# Fitting a nanobody to a bacterial GIY-YIG domain protein

This site posed a problem of mixed chemistry. On the target, a bacterial GIY-YIG domain-containing protein, aromatic rings sat among charged side chains, amides and accessible backbone. A binder had to cover the greasy parts without stripping water from polar groups and leaving them unpaired.

Target sequence: MPYIYILECADGAYYVGSTWDLEKRIWEHNNGLGANFTRKRLPVRLVHSEYSDEVSVAFAREKQVQGWSRAKKKALIEGRWGHLPGLARGSRPAK

Starting nanobody, 112 residues: EVQLVESGGGLVQAGGSLRLSCVASGISLSDIILAWYRQPPGNERDWVATIKGDKVVPADSVKGRFTVSRDNAKNTLYLQMNSLEPEDTATYYCWDEDNDIWGQGTLVTVSS

Backbone model:
């Protein structure tokens, strides 16, 4: 399960999970085929993801984040929000 | 309503042992993913161990010292803690991952 992800639910709650396929898993959640927690709180949207090429590391990371307070999960989401994915230099303000 | 209630916490000397219990009501423990977490004072909850079916995965920090077991007849999850260290001082919680339900916690204090 190389992806760890955080979903924001309709009521503002966060769900932390892991998957081999982010797109498929988000679709499953939004179609009632996900966890009991999210099924009660649809729709959900992806707000954070991480990739790891070591399954044991990804598992431990998922468990770590699942234990965090909402405030700490939000801080993680906002930190990654301020760091845009690797876009070409000509399309972004210089860092 | 699903409820999880931890018990068995207390004061123990370093090197000692303690057994925690988590009793469930409103759900059978046999078919769900369960975990132990601990929260040291002033810190986030740290993962201790997860059990799914008969498979237990402990965190590296407790591997070899803590064991998890389940008694389905009593609908109870156990955490056996051996070789306790002052750094193990925390409030210990059981967690139902599928329903995102936490117990109220039980305090473990390990004195040096």

Every structure and binding outcome here came from a prediction model, and none was measured. Numbering runs sequentially along each chain and follows no antibody scheme.

The starting nanobody made heavy use of its framework. Its Trp47 lay against target Phe59, Ala60 and Lys63, while its Tyr37, Glu44 and Arg45 hydrogen-bonded to the target backbone at Lys63, Ser69 and Gly67, respectively. Its CDR3 loop reached toward target Asn36, Phe37, Lys63 and Gln66. A script chose the replacements, making each variant from the best design so far, the incumbent, and comparing it with that design.

## CDR2 and CDR3

K52G removed a CDR2 lysine that had no lasting contact with the target. Honestly, the mutant looked like a step backward in the prediction. Gly52 made no contact either, and binder Asp98 actually gained packing and a hydrogen bond with target Asn36. The contacts did not explain the loss, though glycine may have loosened the loop.

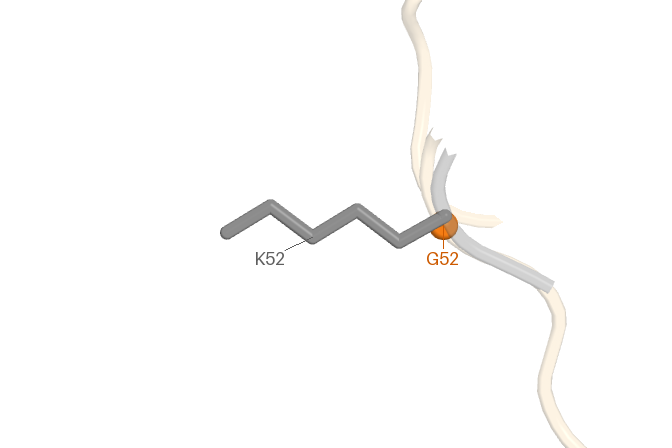
K52G, with no target residue near enough to draw; close-ups show the old side chain in gray, the new one in orange and target residues in blue. In every panel, a dashed line is a polar contact in that particular model; the text counts only contacts that most of the models share.

D100L replaced a CDR3 aspartate that rested against target Phe37. Predicted target engagement fell sharply, and the model could no longer place the binder reliably. Leucine might seem a natural neighbor for an aromatic ring, but its shape may not have fitted here.

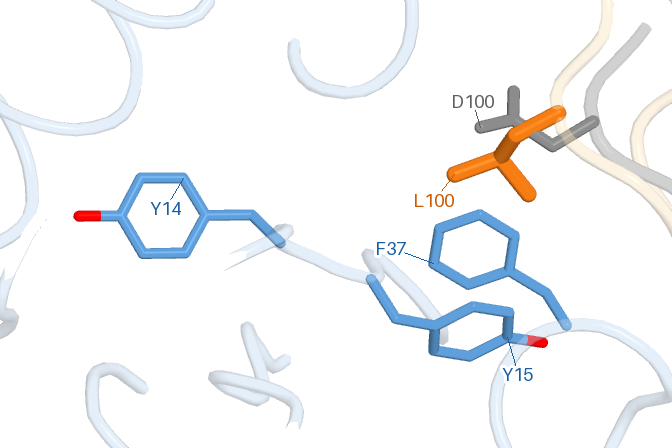
D100L beside target Tyr14, Tyr15 and Phe37.

E97F+D98V changed adjacent acids in CDR3. Glu97 had formed a salt bridge with target Lys63 while sitting near the like-charged Glu62, and Asp98 had only grazed target Asn36 and Phe37. The outcome was a large predicted loss of binding, with no trustworthy docking arrangement. Putting hydrophobic groups against a polar patch was a plausible cause, but the blame could not be divided between the replacements.

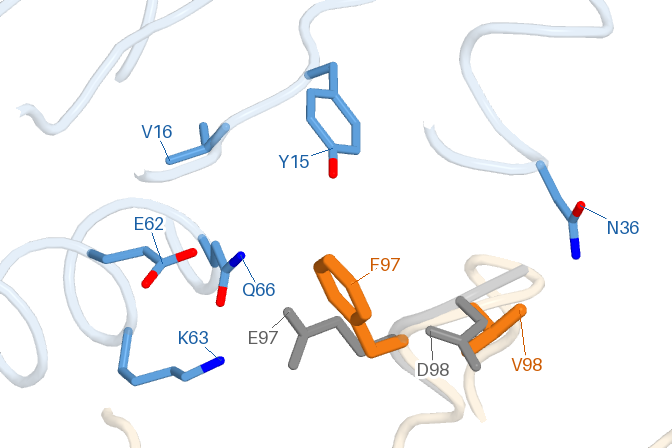
E97F+D98V laid onto the earlier design's pose, with target residues including Asn36, Glu62, Lys63 and Gln66.

D98Y changed only Asp98, with its light touch on target Asn36 and Phe37. This mutant looked like a big step backward in the model. Tyr98 merely brushed Asn36, so the ring apparently added bulk without finding a surface to cover.

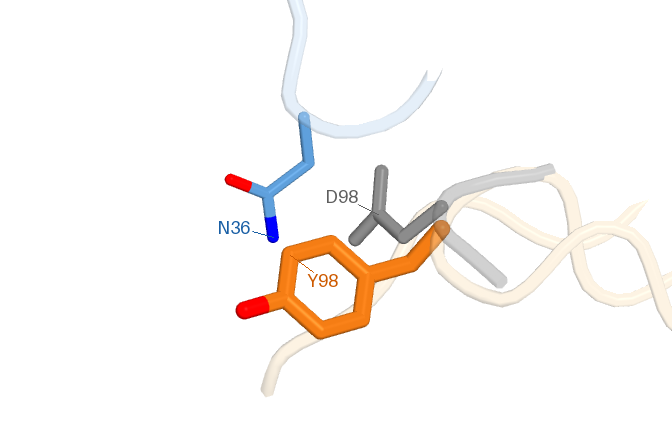
D98Y near target Asn36, with the old binder laid onto the new pose.

T50R+W95F replaced a CDR2 threonine that skimmed target Lys63 and a CDR3 tryptophan that leaned on target Gln66. Computed engagement was greatly reduced, and no dependable pose emerged. Arginine would have brought positive charge toward a lysine, and phenylalanine offered less surface than tryptophan. Either could have been responsible.

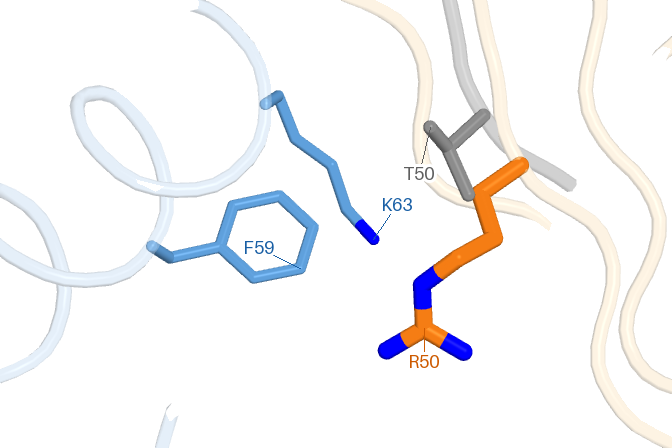
The T50R replacement from T50R+W95F, with target Phe59 and Lys63.

D98N+D100F neutralized the CDR3 aspartates at target Asn36 and Phe37, where Asp98 made glancing contact and Asp100 lay on the phenyl ring. The outcome was a predicted loss of binding. Phe100 packed against target Tyr15 and Phe37, but Asn98 held no steady contact and binder Asn99 lost its hydrogen bond to target Asn36. The new aromatic contact may have come at the cost of the loop's alignment.

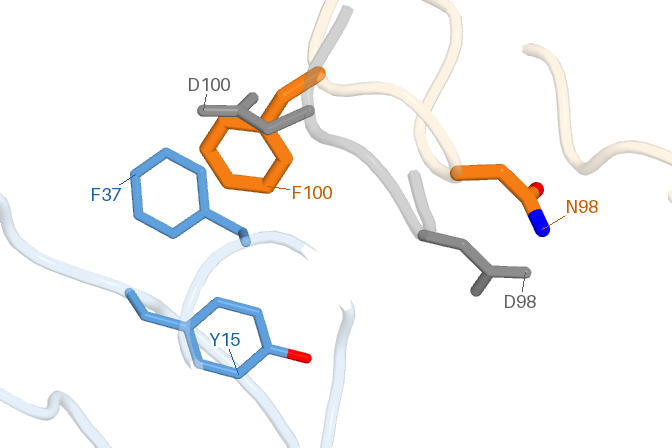
D98N+D100F with target Tyr15 and Phe37.

## Around target Lys63 and Gln66

I33E replaced a CDR1 isoleucine that had no persistent target contact. Honestly, this mutant looked like an improvement in the model, and it became the incumbent. Glu33 formed a salt bridge with target Lys63. Farther along the interface, binder Asp98 settled against target Ala35 and gained hydrogen bonds to the Asn36 backbone, including a main-chain pairing. The likely explanation was that an idle hydrophobic position now complemented a target charge, and that this anchor helped seat CDR3.

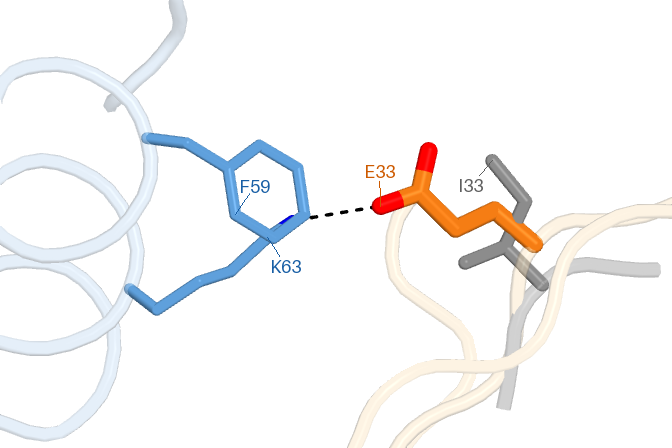
I33E with target Phe59 and Lys63.

W95N, made on the Glu33 design, removed the CDR3 indole lying against target Gln66. Predicted engagement was lower than the incumbent's. Asn95 hardly reached Gln66, binder Tyr37 stopped packing against target Lys63, and binder Glu97 lost a hydrogen bond it had been making to Gln66. The large ring probably supported its neighbors as well as making its own contact.

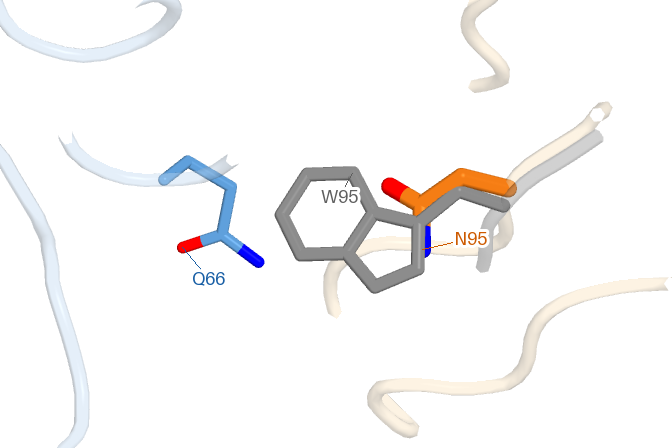
W95N next to target Gln66.

## CDR3 along the target's Asn36 segment

D98Y came up again in a different setting. Asp98 now packed against target Ala35 and Asn36, paired its backbone with those of Asn36 and Phe37, and made further hydrogen bonds to Asn36. The outcome was a loss of computed binding. Tyr98 kept some packing on Asn36 but none of the hydrogen bonds, which suggested that the ring prevented the close approach they required.

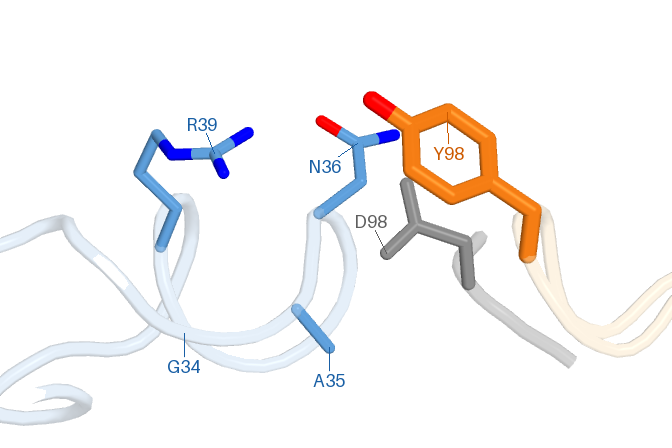
D98Y with target Gly34, Ala35, Asn36 and Arg39.

N99I replaced the CDR3 asparagine that hydrogen-bonded to target Asn36. As modelled, the mutant looked like a step backward. Ile99 found no stable partner, and binder Asp98 lost its Ala35 packing and its main-chain pairing with Asn36. Binder Glu97 gave up its salt bridge to target Lys63 and touched Tyr15 instead. The amide at 99 seemed to help hold the whole loop in register.

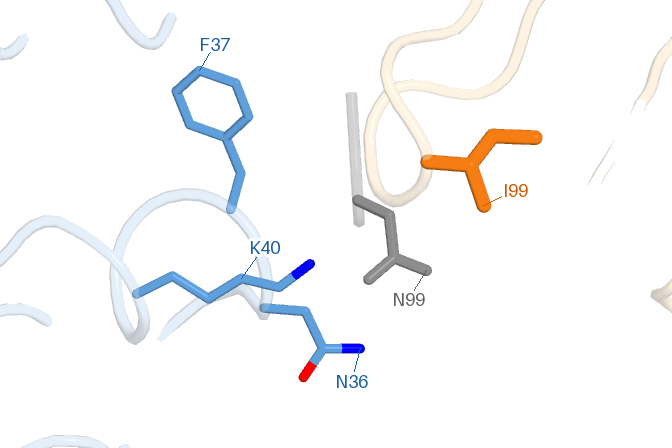
N99I with target Asn36, Phe37 and Lys40.

E97V removed the CDR3 glutamate that paired with target Lys63 and hydrogen-bonded to Gln66, despite lying close to Glu62. Predicted engagement dropped steeply. Val97 made no lasting contact, and binder Asp98 lost its hold on target Ala35 and the Asn36 backbone. Any relief from charge repulsion was apparently outweighed by the loss of a long polar side chain.

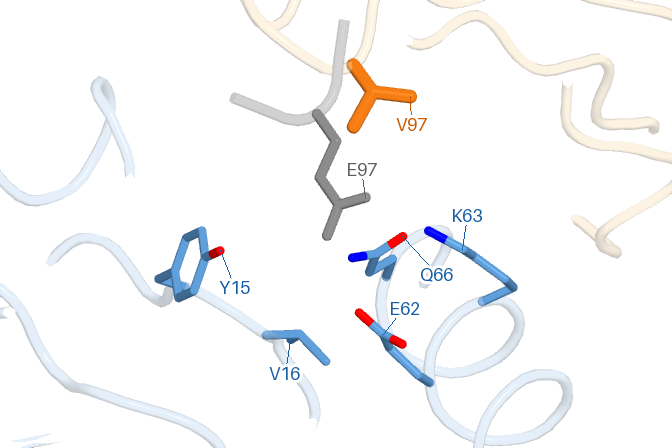
E97V with target Tyr15, Val16, Glu62, Lys63 and Gln66.

E33D+D98Q shortened the CDR1 acid bridging to target Lys63 and lengthened the CDR3 residue nestled against target Ala35, Asn36 and Phe37. The outcome was a large loss of modelled binding. Asp33 no longer engaged the lysine, and Gln98 retained only the backbone pairing with Phe37. Both replacements looked conservative, but salt bridges and hydrogen bonds are sensitive to a single methylene. Their separate costs remained unknown.

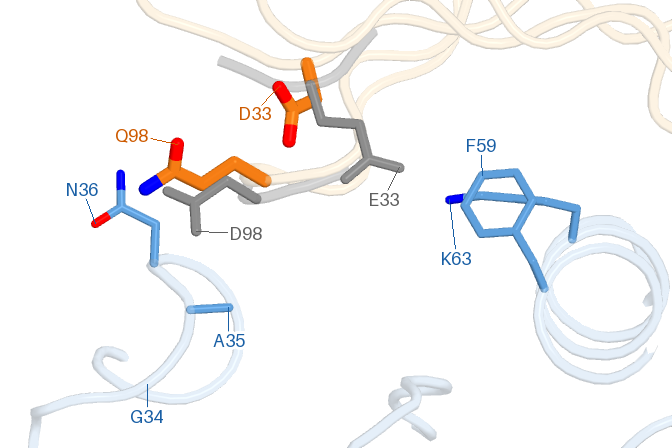
E33D+D98Q with target residues including Ala35, Asn36, Phe59 and Lys63.

E97N put a shorter, neutral amide in place of the glutamate contacting target Lys63 and Gln66. Honestly, the prediction made this mutant look like a setback. Asn97 only grazed those residues, and binder Asp98 again slipped from target Ala35 and the Asn36 backbone. Asparagine did less damage than valine, so polarity probably helped, but it lacked glutamate's reach and charge.

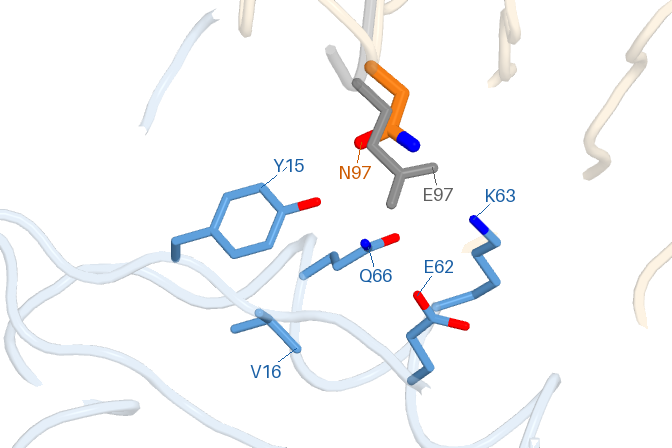
E97N with target Tyr15, Val16, Glu62, Lys63 and Gln66.

D98T replaced the aspartate that lay along target Ala35 to Phe37. Computed engagement was reduced. Thr98 had no steady contact, and binder Asn99 lost its hydrogen bond to target Asn36. Being small and polar was evidently not enough, perhaps because threonine's branch next to the main chain disfavored the loop shape needed for backbone pairing.

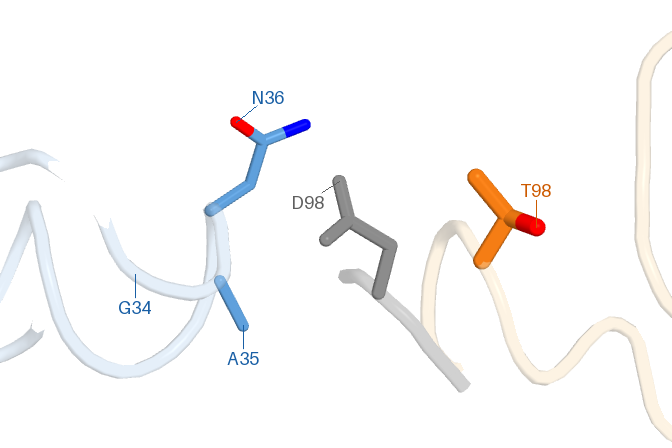
D98T with target Gly34, Ala35 and Asn36.

D100V replaced the CDR3 aspartate resting on target Phe37. The outcome was a predicted gain in binding, and this variant, carrying Glu33 and Val100, became the incumbent. Val100 packed against target Tyr15 and Phe37, binder Asn99 added packing on target Asn36, and framework Trp102 met target Gly67. Binder Glu97 left target Lys63, Gln66 and the repulsive Glu62 to hydrogen-bond with Tyr15, so its original salt bridge was not indispensable.

Removing a charge from beside aromatic rings, without adding bulk, probably helped. The larger leucine and phenylalanine had appeared in poorer variants, although both predated Glu33 and phenylalanine had come with another replacement.

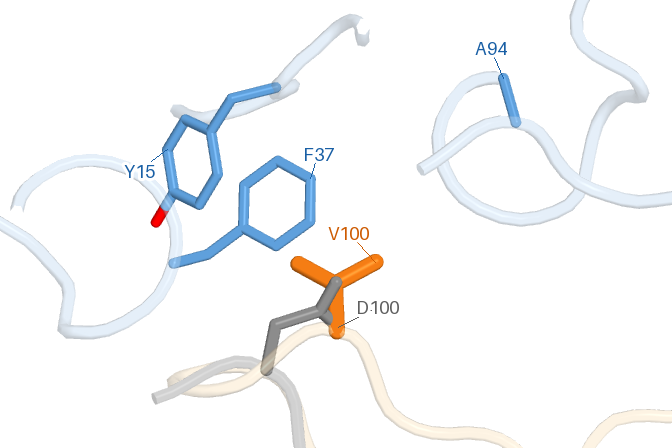
D100V with target Tyr15, Phe37 and Ala94.

D98N, alone this time, changed the aspartate that packed on target Ala35 and Asn36 and bonded to the backbone of Asn36 and Phe37. The mutant looked like a wash in the model, and Asp98 stayed. Asn98 preserved those hydrogen bonds, although the Ala35 contact went, as did binder Asn99's packing on Asn36. Since asparagine closely matches aspartate in outline, shape seemed to matter more than charge here.

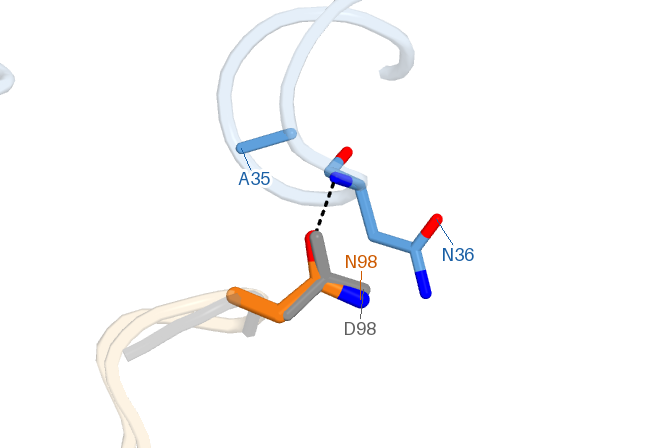
D98N with target Ala35 and Asn36.

D98R put a long, positive side chain in place of that same backbone-hugging aspartate. Predicted engagement fell far below the incumbent's. Arg98 scarcely touched target Asn36 and Phe37, and binder Asn99 stopped packing on Asn36. Size was a likely culprit, as with tyrosine, and the reversed charge may have added to the cost.

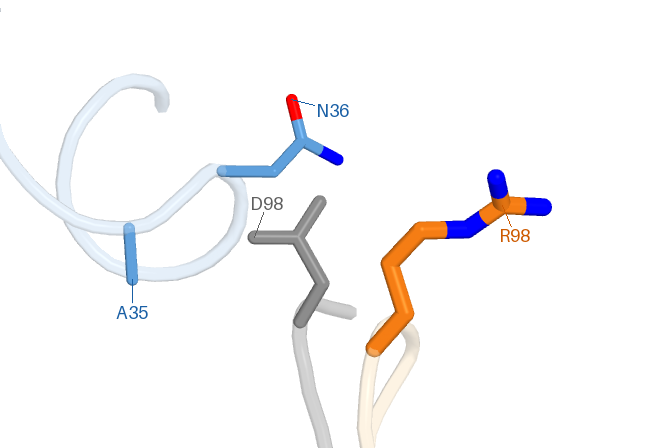
D98R with target Ala35 and Asn36.

## The target's aromatic patches

L29I+T50V changed a CDR1 leucine with no steady target contact and the CDR2 threonine that by now lay against target Phe59. The outcome was a gain in predicted binding, and both replacements joined the incumbent. Ile29 stayed out of contact, while Val50 packed against Phe59 and Lys63. Exchanging a hydroxyl for a methyl plausibly suited the ring and the lysine's hydrocarbon stem, whereas arginine would have added bulk and charge. Neither replacement was tested alone, so an indirect contribution from Ile29 remained possible.

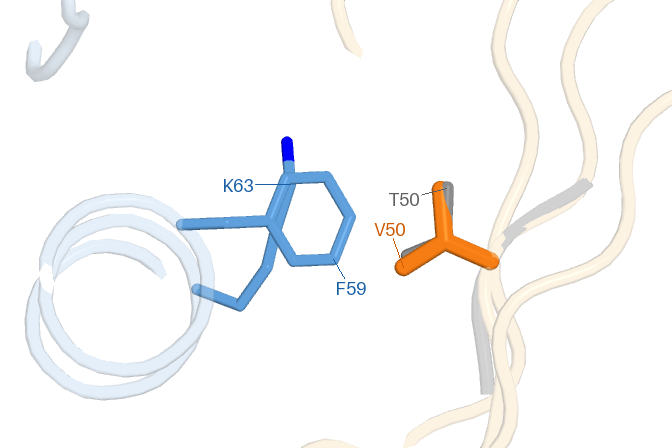
The T50V replacement from L29I+T50V, with target Phe59 and Lys63.

V100G removed the CDR3 side chain packed against target Tyr15 and Phe37. Honestly, the mutant looked like a wash in the prediction, and Val100 was kept. Gly100 only skimmed Phe37, while binder Asp98 gained a hydrogen bond to target Asn36. Valine's earlier benefit may therefore have owed more to removing aspartate than to its own packing, or glycine's flexibility may have compensated for the lost contact.

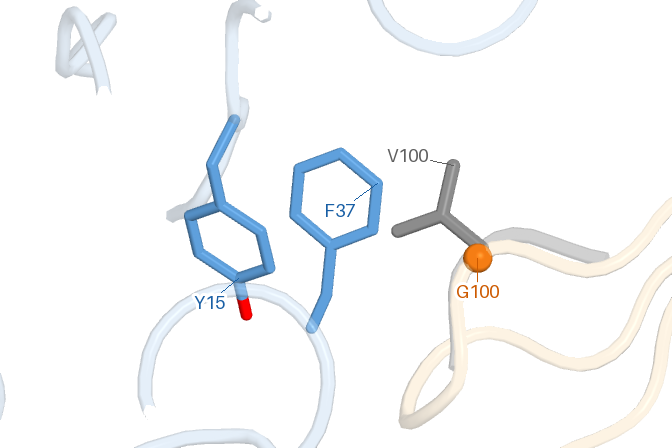
V100G with target Tyr15 and Phe37.

## What this target wants from a binder

The best design overall carried L29I+I33E+T50V+D100V. It was predicted to bind far better than the starting nanobody, and its interface was modelled with confidence.

Final sequence: EVQLVESGGGLVQAGGSLRLSCVASGISISDIELAWYRQPPGNERDWVAVIKGDKVVPADSVKGRFTVSRDNAKNTLYLQMNSLEPEDTATYYCWDEDNVIWGQGTLVTVSS

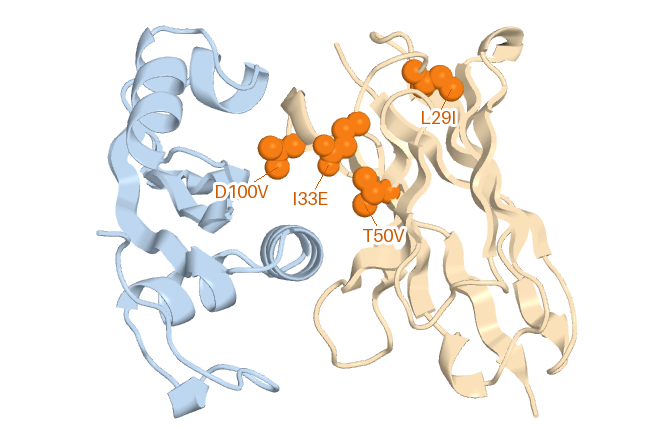
The whole final complex, with the target in pale blue, the binder in pale orange and the side chains that differ from the start as orange spheres.

The predictions favored surrounding target Lys63 with complementary chemistry: binder Glu33 for its charged tip, and Tyr37, Trp47 and Val50 along its stem. Binder Trp47, Val50 and Val57 covered target Phe59, while Glu44, Arg45 and Trp102 met the target around Gly67 to Lys72. Of these, only positions 33 and 50 were varied, so the others were supported by modelled contacts alone.

In CDR3, the predictions favored a large tryptophan at 95 against target Gln66 and a long, polar glutamate at 97, which ended up bonded to target Tyr15. Position 98 suited aspartate or asparagine, compact enough to pair with the target backbone at Asn36 and Phe37. Position 99 suited asparagine facing target Asn36, and position 100 suited a small uncharged residue, valine or glycine, near target Phe37.

They disfavored hydrophobic replacements at 97 to 99, bulky side chains or threonine at 98, leucine at 100 in the starting design, and glycine at 52. Shortening Glu33 and placing arginine at 50 were also suspect, though each was seen only alongside another replacement.